Mutations in a two-helix minibinder against a hemerythrin domain-containing protein

The target is a hemerythrin domain-containing protein from Alteromonadaceae, and the binder is a minibinder of 72 residues. Both are numbered along the chains shown here.

Target sequence: MKIFEAIRQDHEKQRLLLKILAETSGDTAARREYYQDLKAQIKGHAVAEERHFYAKLIDKEAAPDLPRHAIAEHHEIDEILEKLDETEMSSPVWLRYLKNLQEKVEHHLAEEEQEFFQVAGRLLNEFEKESLADEYREEMAQELVAN
Starting design: MRRRRRRTPEDEEEFREVFEAQAEIAEALKKIYQRYKKLAERDGVSPAQNERLEEHVKRHLKQVRERLRRLQ

In silico complex, binder last:
Amino acid sequence: MKIFEAIRQDHEKQRLLLKILAETSGDTAARREYYQDLKAQIKGHAVAEERHFYAKLIDKEAAPDLPRHAIAEHHEIDEILEKLDETEMSSPVWLRYLKNLQEKVEHHLAEEEQEFFQVAGRLLNEFEKESLADEYREEMAQELVAN
Amino acid sequence: MRRRRRRTPEDEEEFREVFEAQAEIAEALKKIYQRYKKLAERDGVSPAQNERLEEHVKRHLKQVRERLRRLQ
């Protein structure tokens, strides 16, 4: 699996976890367990992308605005996660914040897949795509254990 | 204006890699859904809610396969 497919795999996991959570009601074991899984996925993915994928693109290309924009969106997502963490899962407000999170995450993932991957695909050779995949997946594994 | 390029052995290997990635992604998503289904059953989620969610997941997996097929 190369870097774009590795990132896409984690994007699809986030999309599925968000869909599952949006269908939950109240403070249940499923909501609690899957929200922790989602949080670990989002936070670990952001770290792995920033440390390996975005860092490589910044080194290679003259338009750093794409990584800067993506990092800013990661921060916005973190802010919504903080609101969710401070809200009782039994509250209707929790589900409203989750749906806001879903909208922000899905927008960010789609932007990345539609624009960012095309630009990066022209800048990275096949060896770099394989090497970044290894680095990204190793970082993801470490981040998921730590969270 | 460009002539359609004939597929090379390298093109065929790239297509195989995409199909393998698709299968890996689909399997990971199926595992996530199956675990959720077991947790939801323990929480007393109705069969109708589980059926609607299963249809959403099936549509999601189909969309994933279609997005990967459009890879060039």

The starting design lays two helices against the target. In helix 1, Ile25, Leu29, Ile32, Tyr36 and Leu39 form a greasy stripe over target residues that include Leu16, Ile20, Ala30 and Tyr34. Charged residues flank it: Glu17 pairs with the target's Lys2, Glu24 with Arg137 and Arg35 with Asp37, while the Asp43 side chain hydrogen-bonds to the backbone of Ala29 and Ala30. Helix 2 adds Leu53 on Ile20, Val57 on Leu16, and His60 and Arg67 at Glu12. This design is the first current lead. Every structure and every outcome below is a model's prediction, and no experiment has tested any of them.

Sort the mutant carrying Ala21 to Asn and Asp43 to Leu into one of three bins: stronger binder, weaker binder, or no change. Weaker binder, by a large predicted margin, so the current lead stays. In the lead, Ala21 rests on the target's Glu5, and Asp43 holds the backbone of Ala29 and Ala30. In the mutant, the model settles on no dependable position for either new residue. A likely factor is that leucine's side chain cannot hydrogen-bond to that backbone, though the two mutations are not separated.

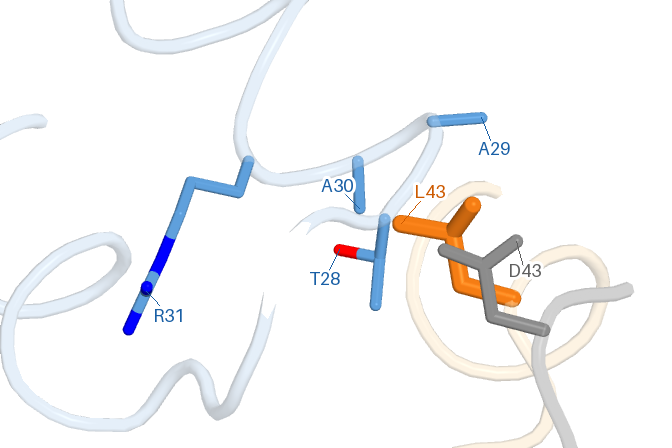
Close-up of Asp43 to Leu, laid onto the earlier design's pose, with the old side chain gray, the new one orange and target residues Thr28, Ala29, Ala30 and Arg31 blue. In every panel, a dashed line is a polar contact in that particular model; only those that persist from model to model count as bonds in the text.

Is the mutant with Glu17 to Asp and Ile32 to Phe a stronger binder? No, it is predicted to be a much weaker one, and the lead is unchanged. Glu17 pairs with the target's Lys2 near the start of helix 1. Ile32, mid-helix, packs against Lys13, Leu16 and Tyr34, and its backbone hydrogen-bonds to Tyr34. Neither replacement is placed reliably. Phenylalanine may be too bulky for isoleucine's spot, but the shortened acid could also contribute.

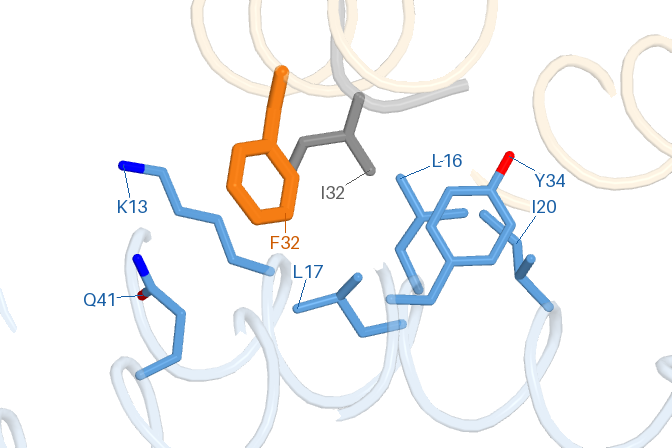
Close-up of Ile32 to Phe, with target residues Lys13, Leu16, Leu17, Ile20, Tyr34 and Gln41.

I only have budget for variants that improve binding. Does Ile25 to Met with Tyr36 to His qualify? It doesn't; computed binding drops sharply and the lead stands. Both residues are in helix 1. Ile25 covers the target's Gln9 and Glu12, while Tyr36 packs on Ile20, Ala30 and Tyr34 and makes a backbone hydrogen bond to Tyr34. The model gives no trustworthy contacts for Met25 or His36. Histidine is smaller and more polar than tyrosine, which may suit this greasy patch poorly.

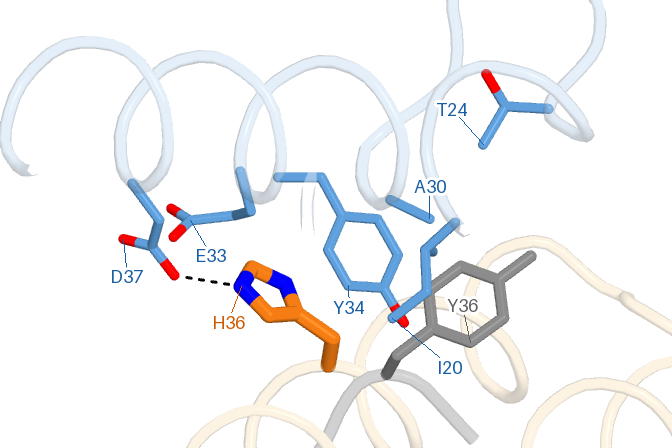
Close-up of Tyr36 to His, with target residues Ile20, Thr24, Ala30, Glu33, Tyr34 and Asp37.

Which bin suits Ala28 to Val plus Arg35 to Met: stronger, weaker or no change? Weaker, and by a lot in the model's estimate, so the lead is kept. Ala28 only grazes the target's Gln9 and Lys13. Arg35, further along helix 1, packs on Tyr34 and forms a salt bridge with Asp37. Neither new side chain gets a settled pose. Methionine carries no charge to pair with Asp37, a plausible part of the loss.

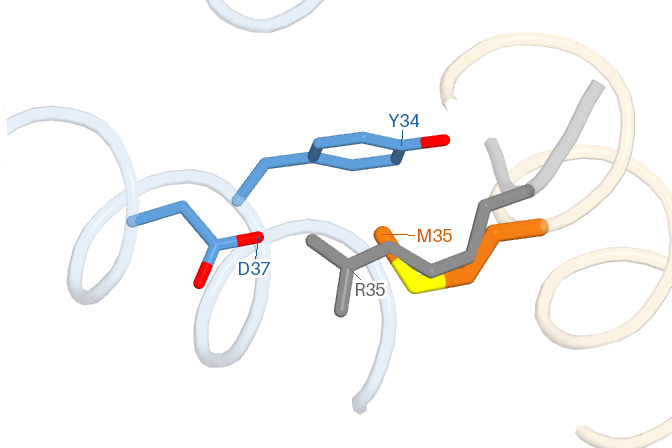
Close-up of Arg35 to Met, with target residues Tyr34 and Asp37.

Is the mutant with Asp43 to Glu and His60 to Arg a stronger binder? Yes, it is predicted to be stronger, and it becomes the current lead. Near the end of helix 1, Glu43 keeps a side-chain hydrogen bond to the backbone of Ala29 and now packs on Thr28 and Ala29, though the bond to Ala30's backbone goes. In helix 2, His60 hydrogen-bonds to Glu12 and touches Arg15 and Leu16; Arg60 instead makes a salt bridge with Glu12. Elsewhere, Leu53 gains Lys19 while Ile32 loses its packing on Tyr34. The new charge pairing at Glu12 may help, but the pair shares the credit.

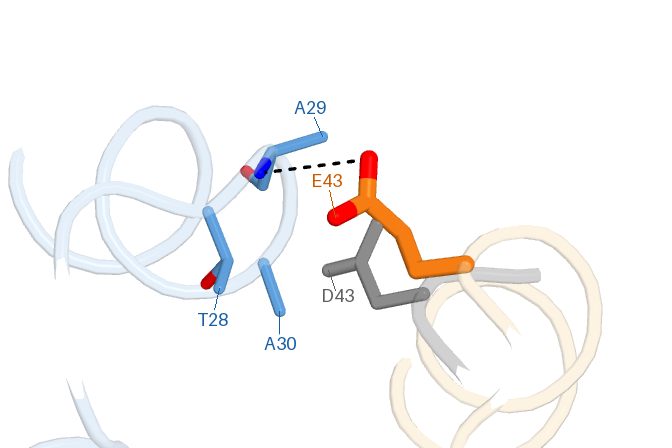
Close-up of Asp43 to Glu, with target residues Thr28, Ala29 and Ala30.

With budget only for improvements, does Ala28 to Ser with Leu39 to Phe qualify? It doesn't; predicted binding falls steeply, and the lead remains. Ser28 still only brushes the target, at Gln9 and Lys13. Leu39 packs on Ala30, Glu33 and Tyr34, and Phe39 keeps all three while adding Ala29. Arg52 even gains a salt bridge with Glu23, though Tyr36 lets go of Ala30. These contacts do not account for so large a drop.

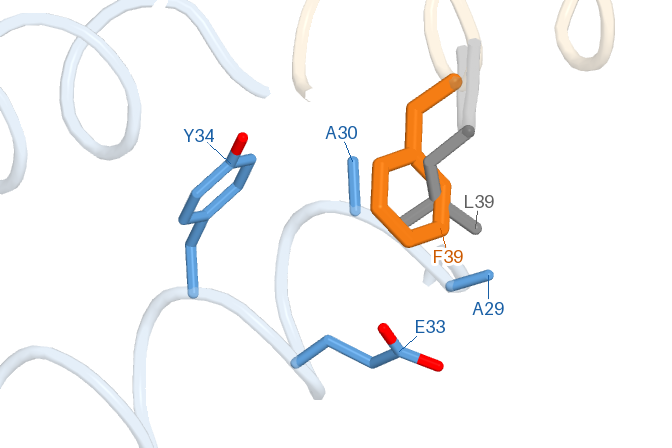
Close-up of Leu39 to Phe, with target residues Ala29, Ala30, Glu33 and Tyr34.

Sort Arg42 to Val with Glu43 to His: stronger binder, weaker binder, or no change? Weaker binder, with a large modelled loss; the lead stays put. Arg42 has no lasting contact with the target, whereas its neighbour Glu43 packs on Thr28 and Ala29 and hydrogen-bonds to the backbone of Ala29. In the mutant, both positions lose any reliable placement. Histidine's ring is a poor stand-in for glutamate's flexible acid, which may matter here.

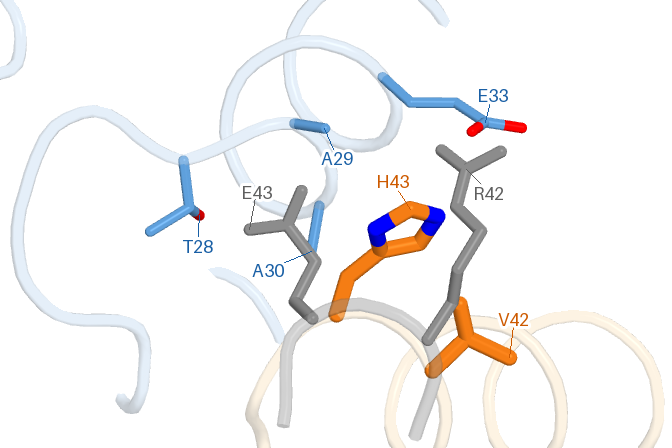
Close-up of Glu43 to His and Arg42 to Val, with target residues Thr28, Ala29, Ala30 and Glu33.

Does combining Tyr33 to Ile with Glu43 to Gln give a stronger binder? No, a far weaker one is expected, and the lead is not replaced. Tyr33 has only a marginal touch on the target's Leu16, and Glu43 has the same Thr28 and Ala29 contacts as before. Neither Ile33 nor Gln43 is confidently positioned. Glutamine is close to glutamate in size and can also hydrogen-bond, so the lost negative charge may count, as it may have with leucine and histidine here.

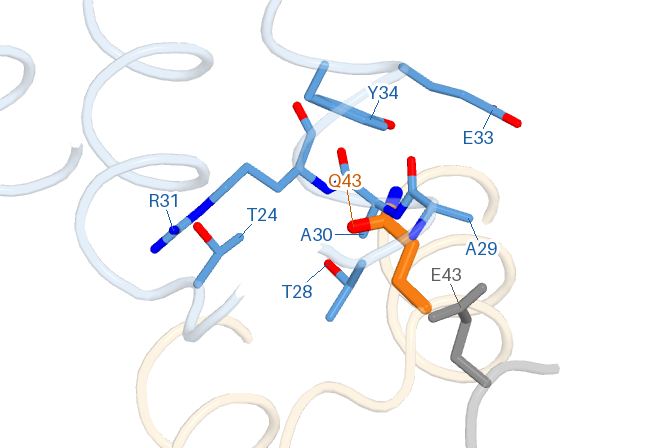
Close-up of Glu43 to Gln, laid onto the earlier design's pose, with target residues Thr24, Thr28, Ala29, Ala30, Arg31, Glu33 and Tyr34.

I can pay only for better binders. Does Ile25 to Met with Tyr36 to Phe qualify? It doesn't; the model expects much weaker binding, so the lead carries on. Ile25 sits on Gln9 and Glu12, and Tyr36 on Ile20, Ala30 and Tyr34, with its backbone bonded to Tyr34. Both replacements lack a dependable pose. Phenylalanine differs from tyrosine only by a hydroxyl, for which no target contact is seen, so the contacts leave this result unexplained.

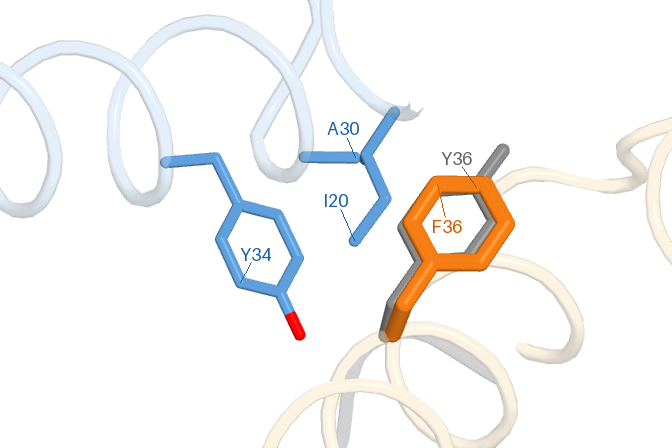
Close-up of Tyr36 to Phe, with target residues Ile20, Ala30 and Tyr34.

Stronger, weaker or no change: where does Ile25 to Pro with Arg35 to Ile belong? In the weaker bin, by a wide predicted margin, leaving the lead in place. Ile25 packs on Gln9 and Glu12; Arg35 contacts Tyr34, including by a hydrogen bond, and pairs with Asp37. Neither Pro25 nor Ile35 is placed with confidence. Proline tends to break helices, a likely problem in the middle of helix 1, though losing arginine's charge may add to it.

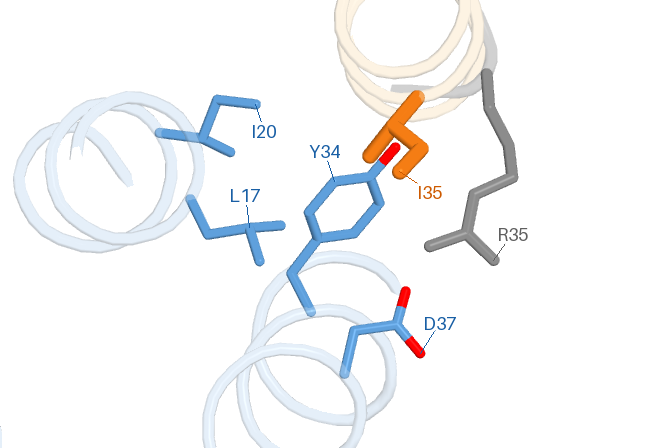
Close-up of Arg35 to Ile, laid onto the earlier design's pose, with target residues Leu17, Ile20, Tyr34 and Asp37.

Is the mutant with His56 to Phe and Val64 to Ala a stronger binder? Yes, predicted stronger, and it is the new current lead. Both positions are in helix 2. His56 packs on the target's Lys19; Phe56 keeps that and reaches Leu16, which Val57 now touches as well. Residue 64 has no steady target contact before or after. Phenylalanine's greasier ring plausibly suits Leu16, although the mutations were not tried apart.

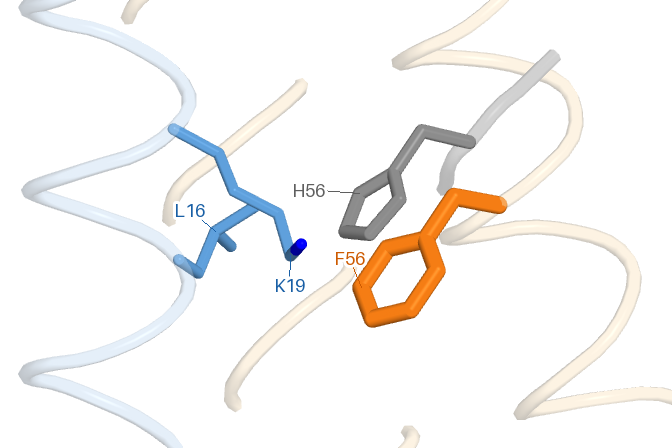
Close-up of His56 to Phe, with target residues Leu16 and Lys19.

Does Arg35 to Trp with Gln49 to Arg earn a place in a budget reserved for improvements? It doesn't; computed binding goes down heavily, and the lead holds. Arg35 now bridges to both Glu33 and Asp37, while Gln49, at the start of helix 2, uses its side chain to hydrogen-bond to the backbone of Glu23. Neither substitute has a firm pose. Tryptophan has no positive charge for the two acids, which may explain part of the loss.

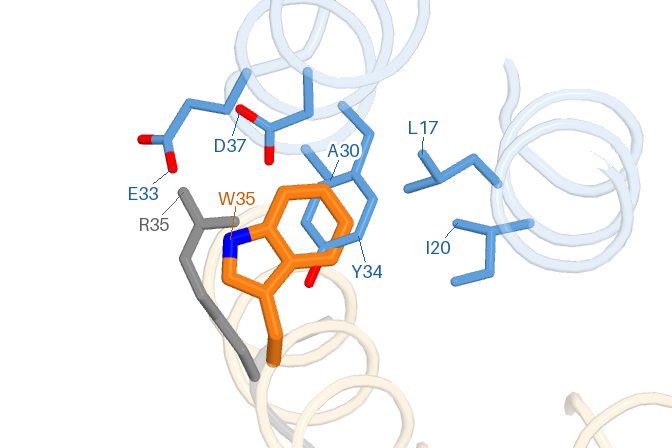
Close-up of Arg35 to Trp, laid onto the earlier design's pose, with target residues Leu17, Ile20, Ala30, Glu33, Tyr34 and Asp37.

Sort Ile25 to Met with Leu53 to Ile into stronger, weaker or no change. Stronger binder, the model predicts, and this mutant becomes the current lead. Met25 keeps the packing on Gln9 and Glu12. In helix 2, Leu53 packs on Lys19 and Ile20; Ile53 keeps Ile20 and trades Lys19 for Glu23. Gln49 also packs on Glu23, Arg52 forms a salt bridge with it, and Val18 reaches Glu5, while Glu43 stops packing on Ala29. The fuller contact around Glu23 may underlie the gain. Met25 is evidently tolerated in this setting, despite its presence in two weaker mutants.

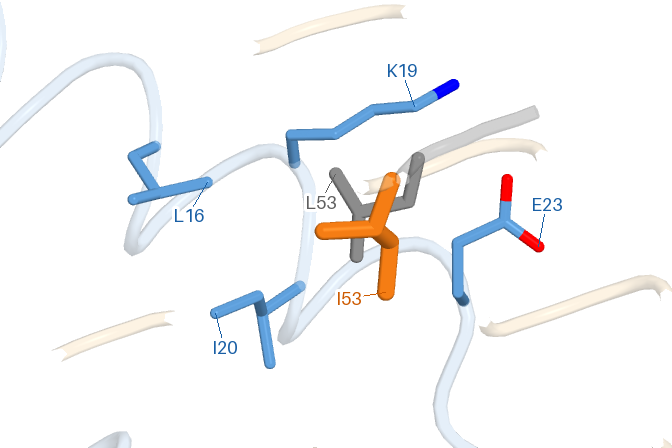
Close-up of Leu53 to Ile, with target residues Leu16, Lys19, Ile20 and Glu23.

Is the mutant with Arg52 to Lys and Arg60 to Asp a stronger binder? No, it is predicted to be much weaker, so the lead is retained. Lys52 keeps the salt bridge with Glu23. Arg60 pairs with Glu12 and lies on Arg15; Asp60 pairs with Lys19 instead. Ile32, Glu43 and Phe56 each gain a contact, but Glu17 loses Lys2, Val18 loses Glu5 and Ala21 loses Met1. Putting a negative charge where arginine had paired with Glu12 is a probable cost.

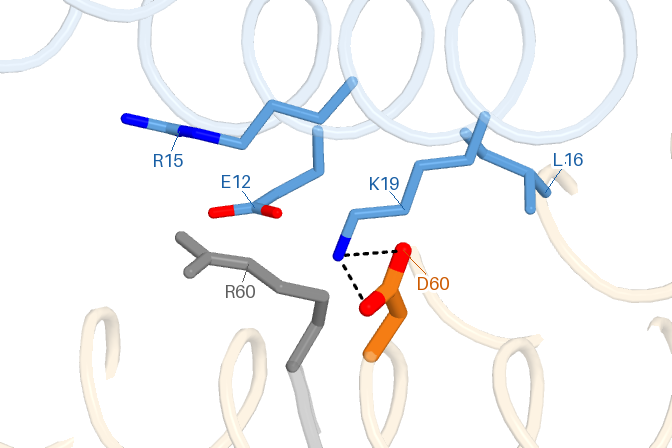
Close-up of Arg60 to Asp, with target residues Glu12, Arg15, Leu16 and Lys19.

Only improvements are affordable: does Leu39 to Phe with Val45 to Thr qualify? It doesn't; predicted binding is about flat, and the lead stays. Leu39 packs on Ala30 and Tyr34, and Phe39 adds Ala29 and Glu33, while Tyr36 gives up Ala30. Residue 45, in the loop, has no steady target contact either way. The larger ring's extra contacts may simply be offset by the loss at Tyr36.

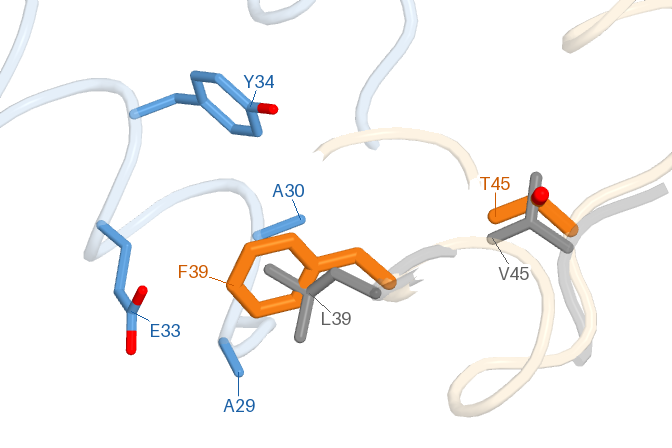
Close-up of Leu39 to Phe and Val45 to Thr, with target residues Ala29, Ala30, Glu33 and Tyr34.

Into which bin goes Leu39 to Phe with Val57 to Ile: stronger, weaker or no change? No change, or nearly none, by the model's reckoning; the lead is kept. Phe39 again spreads over Ala29, Ala30, Glu33 and Tyr34. In helix 2, Ile57 packs on Leu16 just as Val57 does. Both swaps exchange one greasy side chain for another, which fits the flat result.

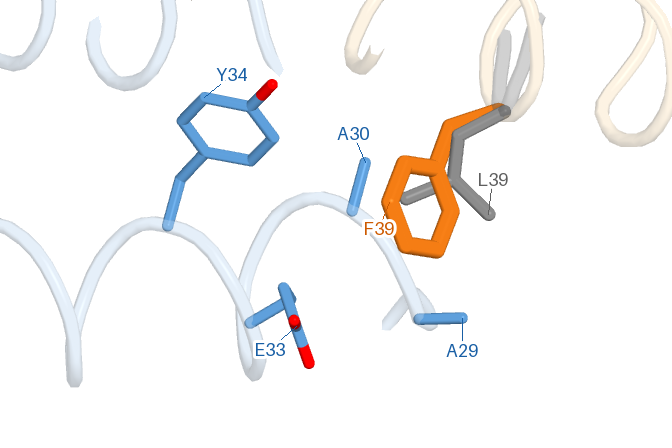
Close-up of Leu39 to Phe, with target residues Ala29, Ala30, Glu33 and Tyr34.

Is the mutant with Met25 to Asn and Arg35 to Glu a stronger binder? No, a much weaker one is predicted, and the lead survives. Met25 packs on Gln9 and Glu12, but Asn25 keeps only Gln9. Arg35 bridges to Glu33 and Asp37, while Glu35 just skims Tyr34. Glu24's bridge to Arg137, Ile32's backbone bond to Tyr34 and Val57's packing on Leu16 vanish too. Glutamate near two acids should be repelled, a likely contributor.

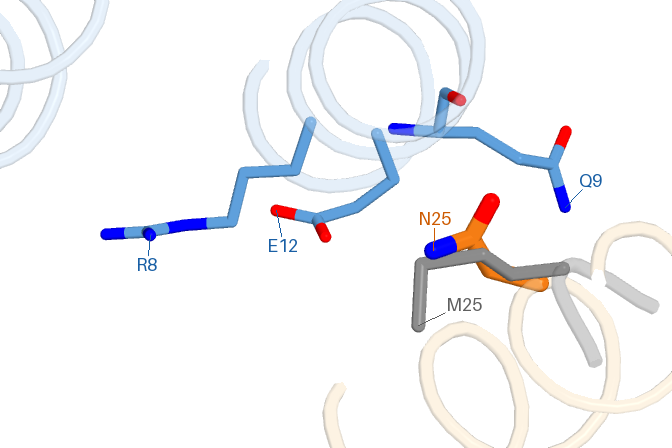
Close-up of Met25 to Asn, with target residues Arg8, Gln9 and Glu12.

The overall best is therefore the mutant that joined Ile25 to Met and Leu53 to Ile, built on the earlier gains. It is predicted to bind far better than the starting design, and its modelled interface is confident.

Final design: MRRRRRRTPEDEEEFREVFEAQAEMAEALKKIYQRYKKLAEREGVSPAQNERIEEFVKRRLKQARERLRRLQ

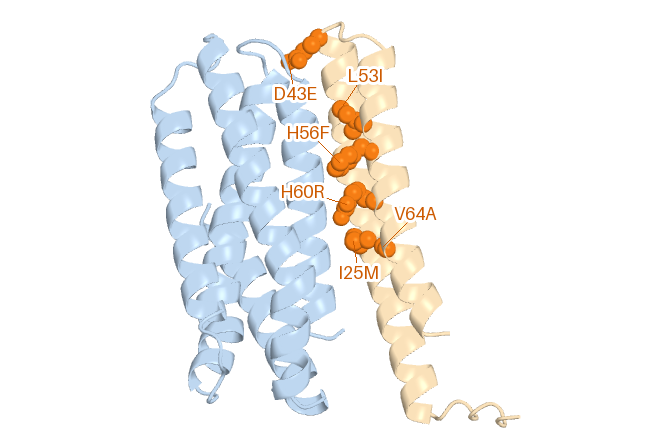
The whole final complex, with the target pale blue, the binder pale orange and the side chains that differ from the start shown as orange spheres.

What does this target want from a binder? The predictions favor a greasy stripe along helix 1, at positions 25, 29, 32, 36 and 39, facing Leu16, Ile20, Ala30 and Tyr34. Position 25 accepts isoleucine or methionine; proline and asparagine appear only in much weaker mutants. Tyrosine is the safe choice at 36, since both replacements came with large losses, though never alone. At 39, leucine and phenylalanine look interchangeable in the later lead, despite one earlier poor pairing.

Charge matters around that stripe. Position 35 favors arginine facing Glu33 and Asp37: every uncharged or acidic replacement coincided with a steep drop. Position 43 favors an acid by the backbone of Ala29 and Ala30, with glutamate part of a predicted gain. Position 60 favors a positive charge for Glu12, and an acid there is best avoided.

In helix 2, the predictions favor greasy residues at 53, 56 and 57 against Leu16, Ile20 and the neighbouring side chains, with Gln49 and Arg52 holding Glu23. Because the mutations came in pairs, these remain leanings rather than proven rules for single positions.